Scientist: One tryptophan stands out at this site, sitting on a loop beside a helix that carries several acids. The target is an MGMT family protein from Armatimonadota, possibly one domain of it, and the binder is an antibody Fv. Which sequences are we starting from?

Colleague: These two, numbered straight along each chain.

Target: MTTNYDGKGLASELYERVAEIPEGYATSYSALGRSLSRPVSGLLVGKWMHRCPSDHPWWRVLAADGSLVVGRKDPMAGHEQRERLEAEGFAFTADGCLIFGERFWEP

Starting binder: VH: EVQLQQSGPELEKPGASVKISCMASGYTFTDYAINWVKQSNGKSLEWIGNIYPKYDGTRYNQKFKDKATLTVDKSSSTAYMQLKSLTSEDSAVYYCARVPISPGGSAGMDYWGQGTSVTVSS VL: DIVMTQSPATLSVTPGDRVSLSCRASQSDDIVLHWYQQKSHESPRLLIKYMSTSDIPSRFSGSGSGSDFTLSINSVEPEDVGVYYCQNTDEDTQTFGSGTKLEIK

The tryptophan is the target's W58, and the helix holds M76, A77, H79, E80 and E83. Every structure and outcome we discuss is computed, not measured, so experiments could disagree. We try candidates in order, each against the best design so far.

Scientist: First, heavy-chain G105A plus light-chain D90P, both in third CDR loops. Do they leave binding intact?

Colleague: Yes, predicted binding is essentially untouched, and the starting design stays the best. Heavy-chain G105 only grazes the target's D74, and light-chain D90 has no lasting contact. Neither replacement gains one. With so little at stake at either position, a flat result is plausible.

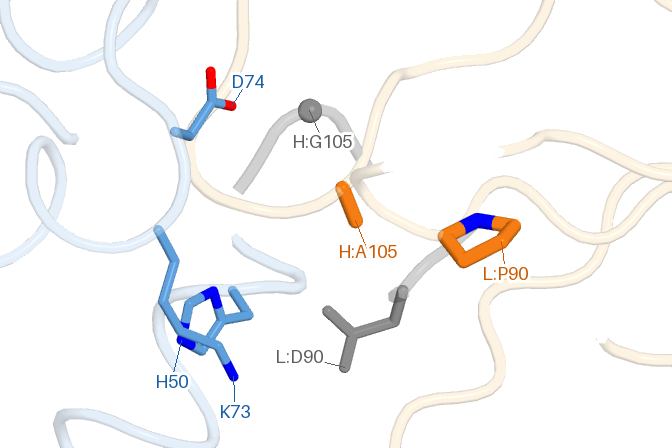
Heavy-chain G105A and light-chain D90P, with old side chains gray, new ones orange and the target's H50, K73 and D74 blue. In every panel, a dashed line is a polar contact in that particular model; the text counts only contacts that most of the models share.

Scientist: Next is heavy-chain S102M plus S106Q, both in CDR-H3. Should this candidate be considered a downgrade from the best design so far?

Colleague: Yes, a predicted downgrade, so it is dropped. M102 rests against the target's S54 and W58, which S102 only brushes. But S106's side chain hydrogen-bonds to the backbone of the target's H50, while Q106 merely lies against H50. Losing that bond may cost more than the methionine adds, though the pair can't be separated.

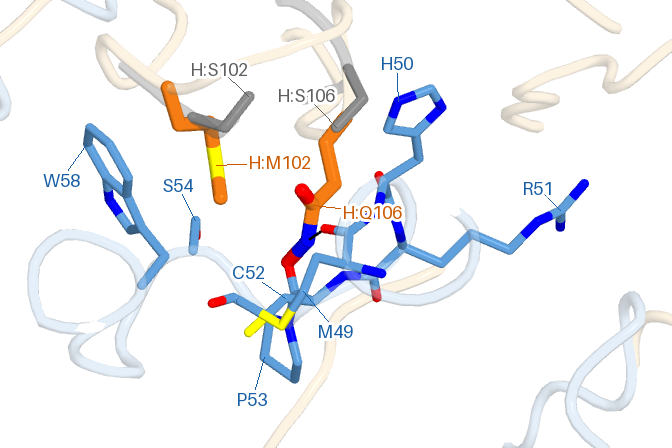
Heavy-chain S102M and S106Q beside the target's M49, H50, R51, C52, P53, S54 and W58.

Scientist: Is heavy-chain I101L in CDR-H3, with light-chain V32F in CDR-L1, likely to hurt the interaction?

Colleague: Yes, it likely hurts it badly, and the starting design is kept. I101 nestles against the target's W58, A77 and E80; L101 keeps only E80. F32 does gain contact with the target's H50 and R51. The lost nonpolar contact at 101 is a likely reason, but the mutations came together.

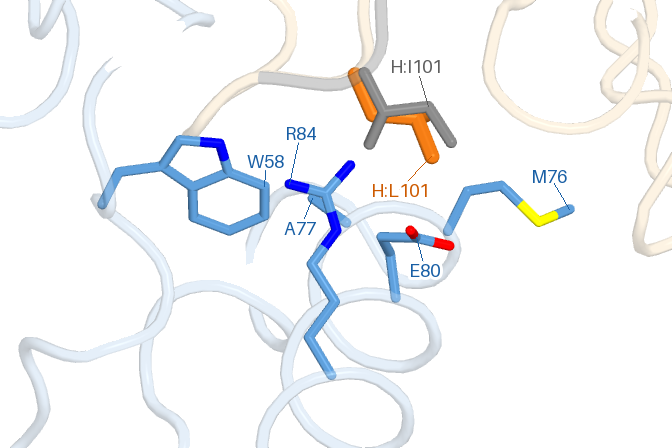
Heavy-chain I101L beside the target's W58, M76, A77, E80 and R84.

Scientist: Suppose heavy-chain S102D alone is introduced. What happens to binding?

Colleague: It probably weakens a great deal, by the predictions, and the mutation is not kept. S102 sits lightly near the target's S54, W58, D74 and A77. D102 only skims C52, W58 and A77, and the modelled binder shifts its position. A likely reason is that the new negative charge finds no partner there.

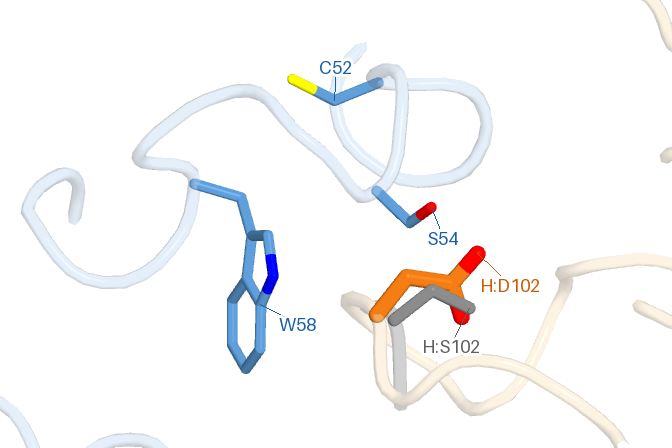
Heavy-chain S102D beside the target's C52, S54 and W58.

Scientist: Does S102D leave binding intact when heavy-chain R59Q, in CDR-H2, comes with it?

Colleague: No, it is predicted to impair binding severely, so the starting design still stands. The model doesn't place this candidate reliably, so its contacts can't explain the result. S102D alone already does this much harm. R59 has no steady contact in the starting design, and what R59Q contributes stays unknown.

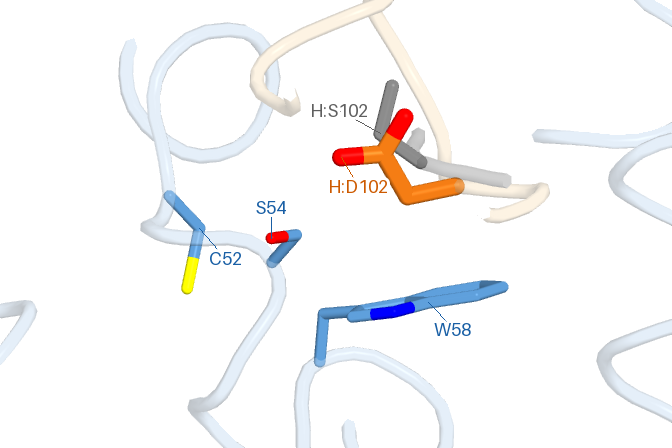
Heavy-chain S102D beside the target's C52, S54 and W58.

Scientist: Now heavy-chain G104F in CDR-H3 plus light-chain I31Y in CDR-L1. Is that a downgrade?

Colleague: No, essentially a lateral move in the predictions, and it isn't carried forward. Where G104 hardly touches anything, F104 lies against the target's H50, V70, K73 and D74. Meanwhile I31 gives up a backbone hydrogen bond to the target's R51, and Y31 only grazes that residue. Gain and loss may roughly cancel.

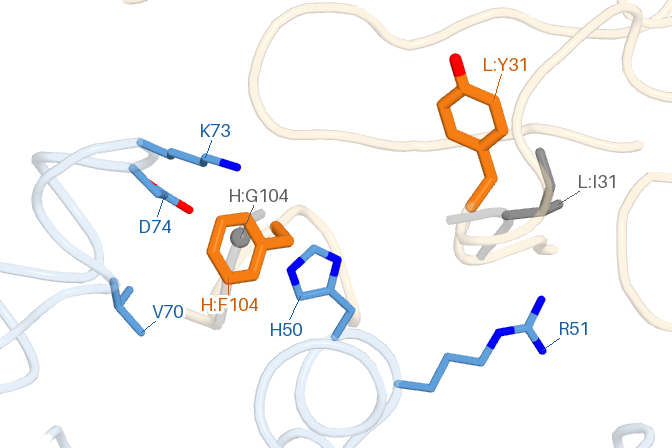
Heavy-chain G104F and light-chain I31Y beside the target's H50, R51, V70, K73 and D74.

Scientist: Is light-chain E91I, in CDR-L3, likely to hurt the interaction?

Colleague: No, it should actually help, the predictions say, and it becomes the best design so far. E91 has only a passing contact with the target's K73, whereas I91 rests against D74. Removing a negative charge near that aspartate is a plausible reason. The binder also shifts: heavy-chain P103 now reaches the target's H50, and heavy-chain G104's backbone bonds to D74, while light-chain I31 loses its bond to R51.

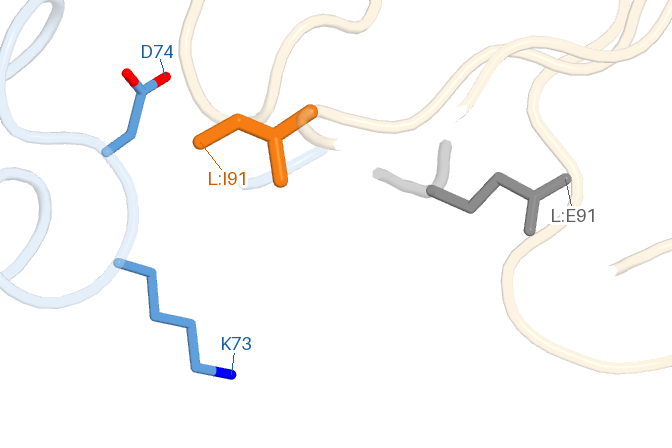
Light-chain E91I beside the target's K73 and D74, with the old binder laid onto the new pose.

Scientist: On that design, suppose heavy-chain S106L and light-chain D30R are introduced. What happens?

Colleague: Binding would probably weaken greatly, as modelled, and E91I alone remains the best. D30, in CDR-L1, forms a salt bridge with the target's R51, plus a backbone hydrogen bond. R30 has neither and sits near K73, positive facing positive. L106 leans on the target's H50. The reversed charge is a likely culprit, though S106L could share the blame.

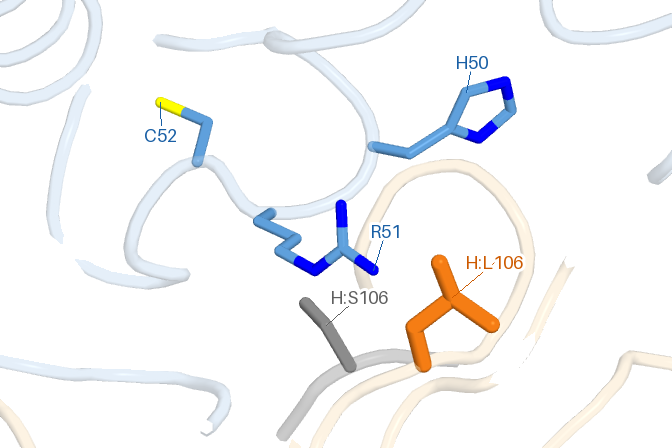
Heavy-chain S106L beside the target's H50, R51 and C52.

Scientist: Does heavy-chain R59S plus G105W leave binding intact?

Colleague: No, it is predicted to impair binding, and it is set aside. In the current best, R59 makes a salt bridge with the target's D74; S59 touches nothing steadily. W105 does add a hydrogen bond to D74, and S106 bonds to the backbones of H50 and C52 as the binder shifts. Those gains don't seem to replace the lost charge pair, although the two mutations aren't tested apart.

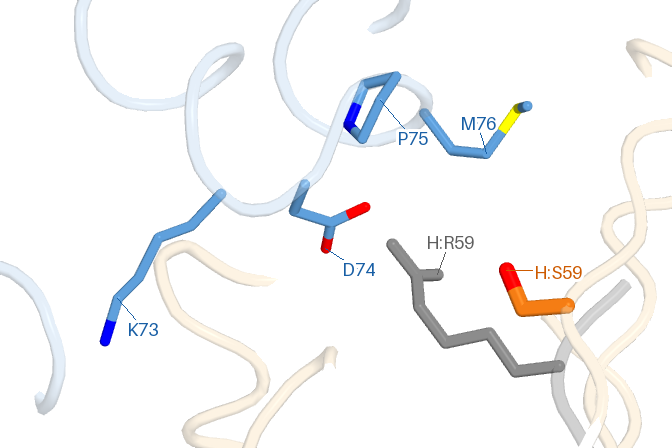
Heavy-chain R59S beside the target's K73, D74, P75 and M76.

Scientist: Would heavy-chain A33F in CDR-H1, with Y55F in CDR-H2, be a downgrade?

Colleague: No, an upgrade by prediction, and both mutations are carried forward. A33 touches nothing, but F33 lies on the target's M76. F55 keeps the tyrosine's contact with M76, H79, E80 and E83 while giving up its hydrogen bonds to E80, and heavy-chain Y52 picks one up. Extra aromatic surface over M76 probably helps; how much each mutation brings is unclear.

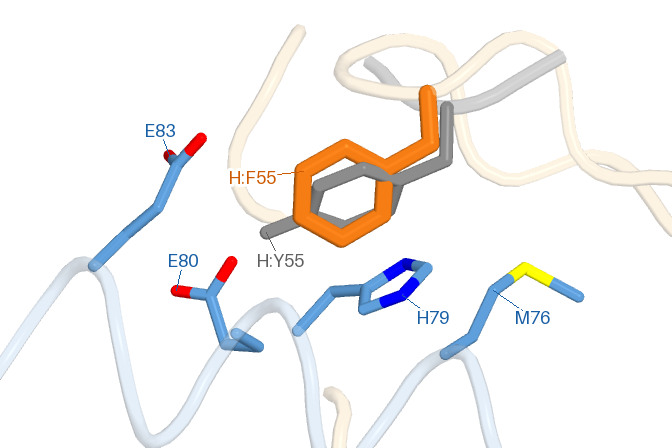
Heavy-chain Y55F beside the target's M76, H79, E80 and E83.

Scientist: Is heavy-chain F33Y plus I101Q likely to hurt the interaction?

Colleague: Yes, it likely hurts it, so F33 and I101 stay. The contacts don't say why very clearly: Y33 still covers the target's M76, and Q101 touches A77 and E80 as before, plus W58. Both mutations add polarity to a largely nonpolar patch, which may be the cost.

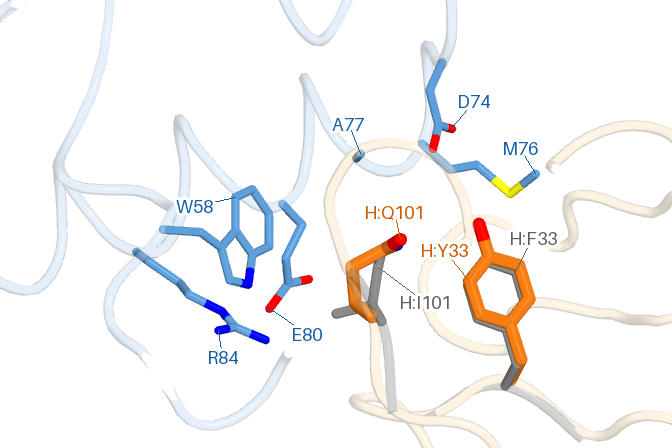
Heavy-chain I101Q and F33Y beside the target's W58, D74, M76, A77, E80 and R84.

Scientist: Suppose light-chain S54P, in CDR-L2, is introduced. What happens?

Colleague: Probably little change at all, according to the model, and the best design is unchanged. Neither S54 nor P54 has a steady contact with the target, so there is little for the mutation to disturb.

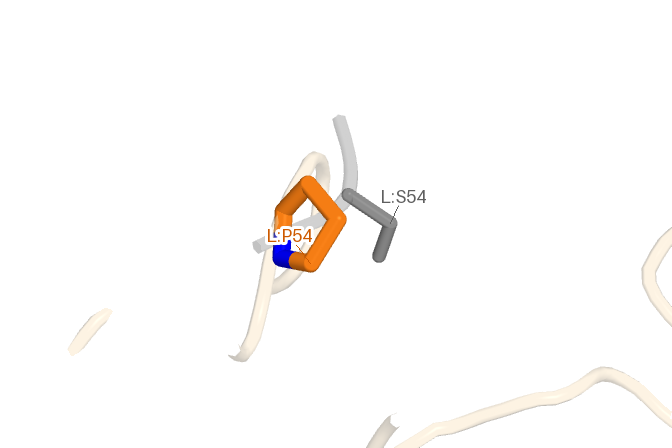
Light-chain S54P, with no target residue close enough to be drawn.

Scientist: Does heavy-chain Y52W plus F55N, both in CDR-H2, leave binding intact?

Colleague: No, it is predicted to impair binding heavily, and it goes no further. W52 covers the target's M76 and H79 but loses Y52's hydrogen bond to E80. N55 drops everything F55 holds: M76, H79, E80 and E83. Swapping a broad aromatic ring for a small polar group is a likely reason, with Y52W's share unresolved.

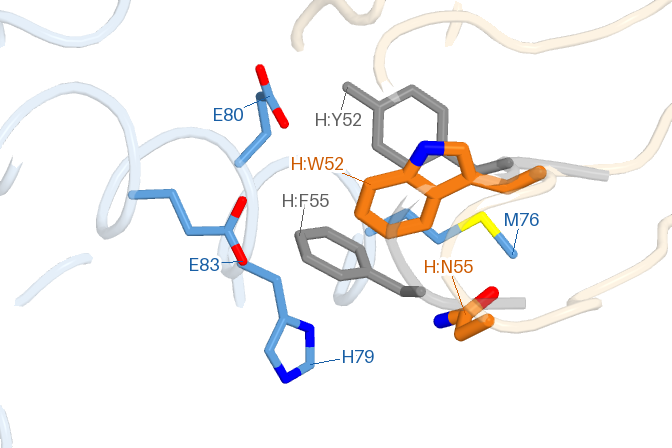
Heavy-chain Y52W and F55N beside the target's M76, H79, E80 and E83.

Scientist: Is light-chain S52D, also in CDR-L2, a downgrade?

Colleague: No, essentially a lateral move as predicted, and it isn't adopted. Like S52 before it, D52 makes no steady contact, so its added charge apparently has nothing close enough to matter.

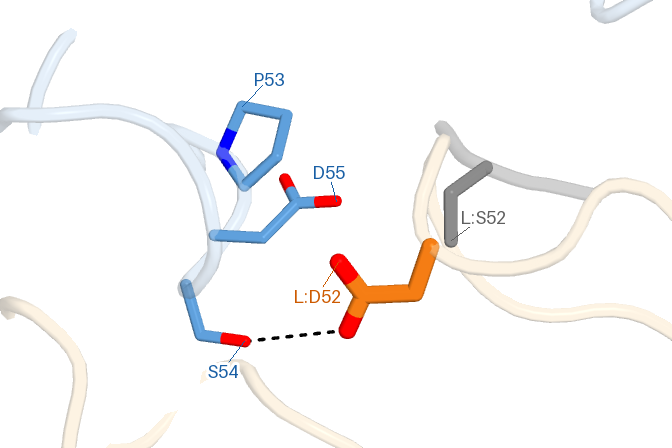
Light-chain S52D beside the target's P53, S54 and D55.

Scientist: Is heavy-chain G57E in CDR-H2, with G104T in CDR-H3, likely to hurt the interaction?

Colleague: Yes, it likely hurts it, and both glycines are retained. E57 gains contact with the target's M76 and a hydrogen bond to H79, and T104 rests on H50. But the binder shifts, F55 comes off M76, and I101 trades A77 for W58. The disturbed nonpolar contact may outweigh the gains; neither mutation can be singled out.

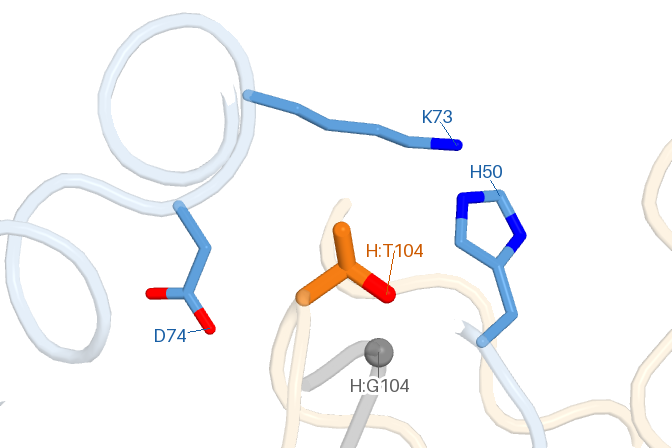
Heavy-chain G104T beside the target's H50, K73 and D74.

Scientist: Suppose heavy-chain I101F and S102G are introduced together. What happens?

Colleague: Binding would likely improve, the predictions say, and this becomes the best design so far. F101 spans the target's W58, M76, A77 and E80, where I101 holds only A77 and E80. G102 gives up most of S102's contact with S54, and heavy-chain K54 loses its salt bridge with E83. The larger aromatic surface is a reasonable explanation, but glycine's part is untested.

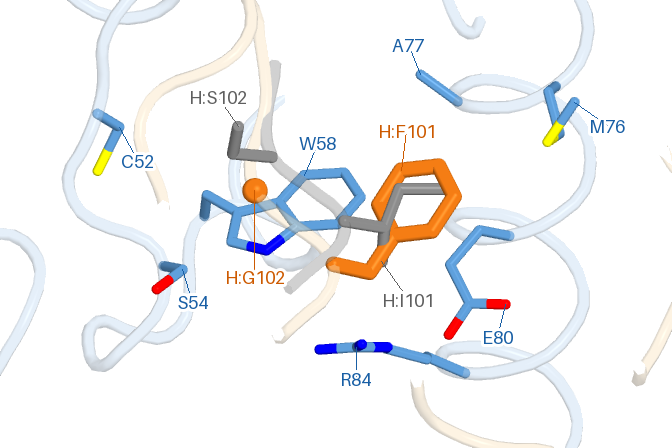
Heavy-chain I101F and S102G beside the target's C52, S54, W58, M76, A77, E80 and R84.

Scientist: And heavy-chain F55Y plus light-chain I91Y: does that leave binding intact?

Colleague: No, it is predicted to impair binding, so F55 and I91 stay. Y55 regains hydrogen bonds to the target's E80 and adds one to E83, and Y91 touches H50 as well as D74. Yet light-chain D30 loses its salt bridge with R51, and heavy-chain P103 leaves C52. Those losses may explain the result, but the pair hides which mutation is responsible.

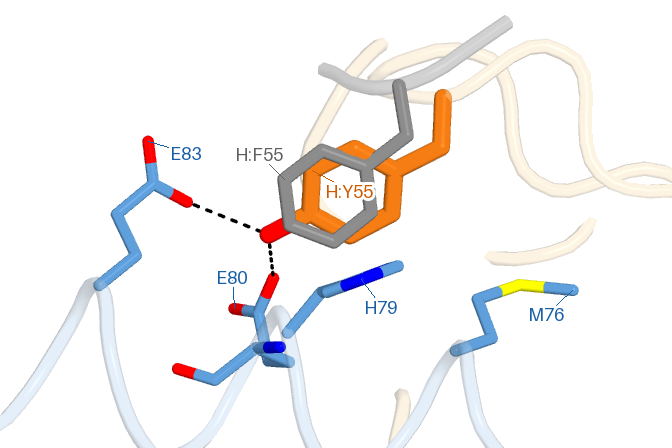
Heavy-chain F55Y beside the target's M76, H79, E80 and E83.

Scientist: That is the last candidate. Where does it leave us?

Colleague: The overall best carries heavy-chain A33F, Y55F, I101F and S102G plus light-chain E91I, and is predicted to bind far better than the starting design.

Final binder: VH: EVQLQQSGPELEKPGASVKISCMASGYTFTDYFINWVKQSNGKSLEWIGNIYPKFDGTRYNQKFKDKATLTVDKSSSTAYMQLKSLTSEDSAVYYCARVPFGPGGSAGMDYWGQGTSVTVSS VL: DIVMTQSPATLSVTPGDRVSLSCRASQSDDIVLHWYQQKSHESPRLLIKYMSTSDIPSRFSGSGSGSDFTLSINSVEPEDVGVYYCQNTDIDTQTFGSGTKLEIK

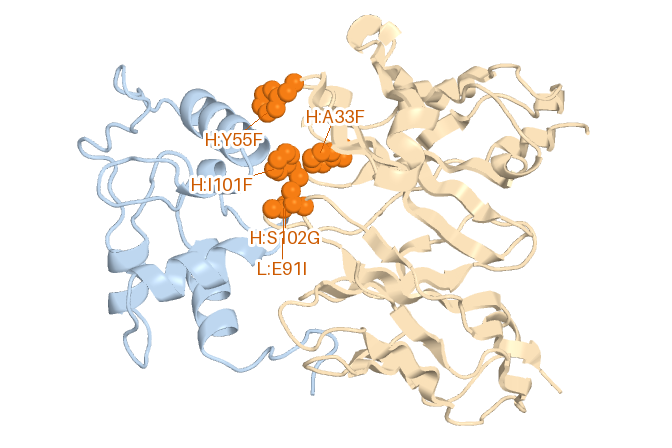
The whole final complex, target pale blue and binder pale orange, with side chains that differ from the start as orange spheres.

Scientist: So what does this target want from a binder?

Colleague: The predictions favor aromatic side chains over the nonpolar patch around the target's M76, A77 and W58. Heavy-chain positions 33, 55 and 101 do that work, and phenylalanine is the best choice seen at each. Leucine or glutamine at 101, asparagine at 55 and tyrosine at 33 or 55 all appear in weaker candidates, though always alongside another mutation.

Around that patch, charges should oppose. Heavy-chain K54 pairs with the target's E80, heavy-chain R59 with D74, and light-chain D30 with R51. Losing R59 or reversing D30 coincides with weaker predicted binding, again in pairs.

Light-chain 91 favors nonpolar isoleucine over glutamate near D74, a mutation tested alone. Heavy-chain 102 should stay small and uncharged: aspartate there does large predicted harm by itself. Heavy-chain S106 is worth keeping for its hydrogen bonds to the target's backbone, since glutamine and leucine both appear in losing pairs. Light-chain 52 and 54 tolerate change but offer little, because they touch nothing steadily.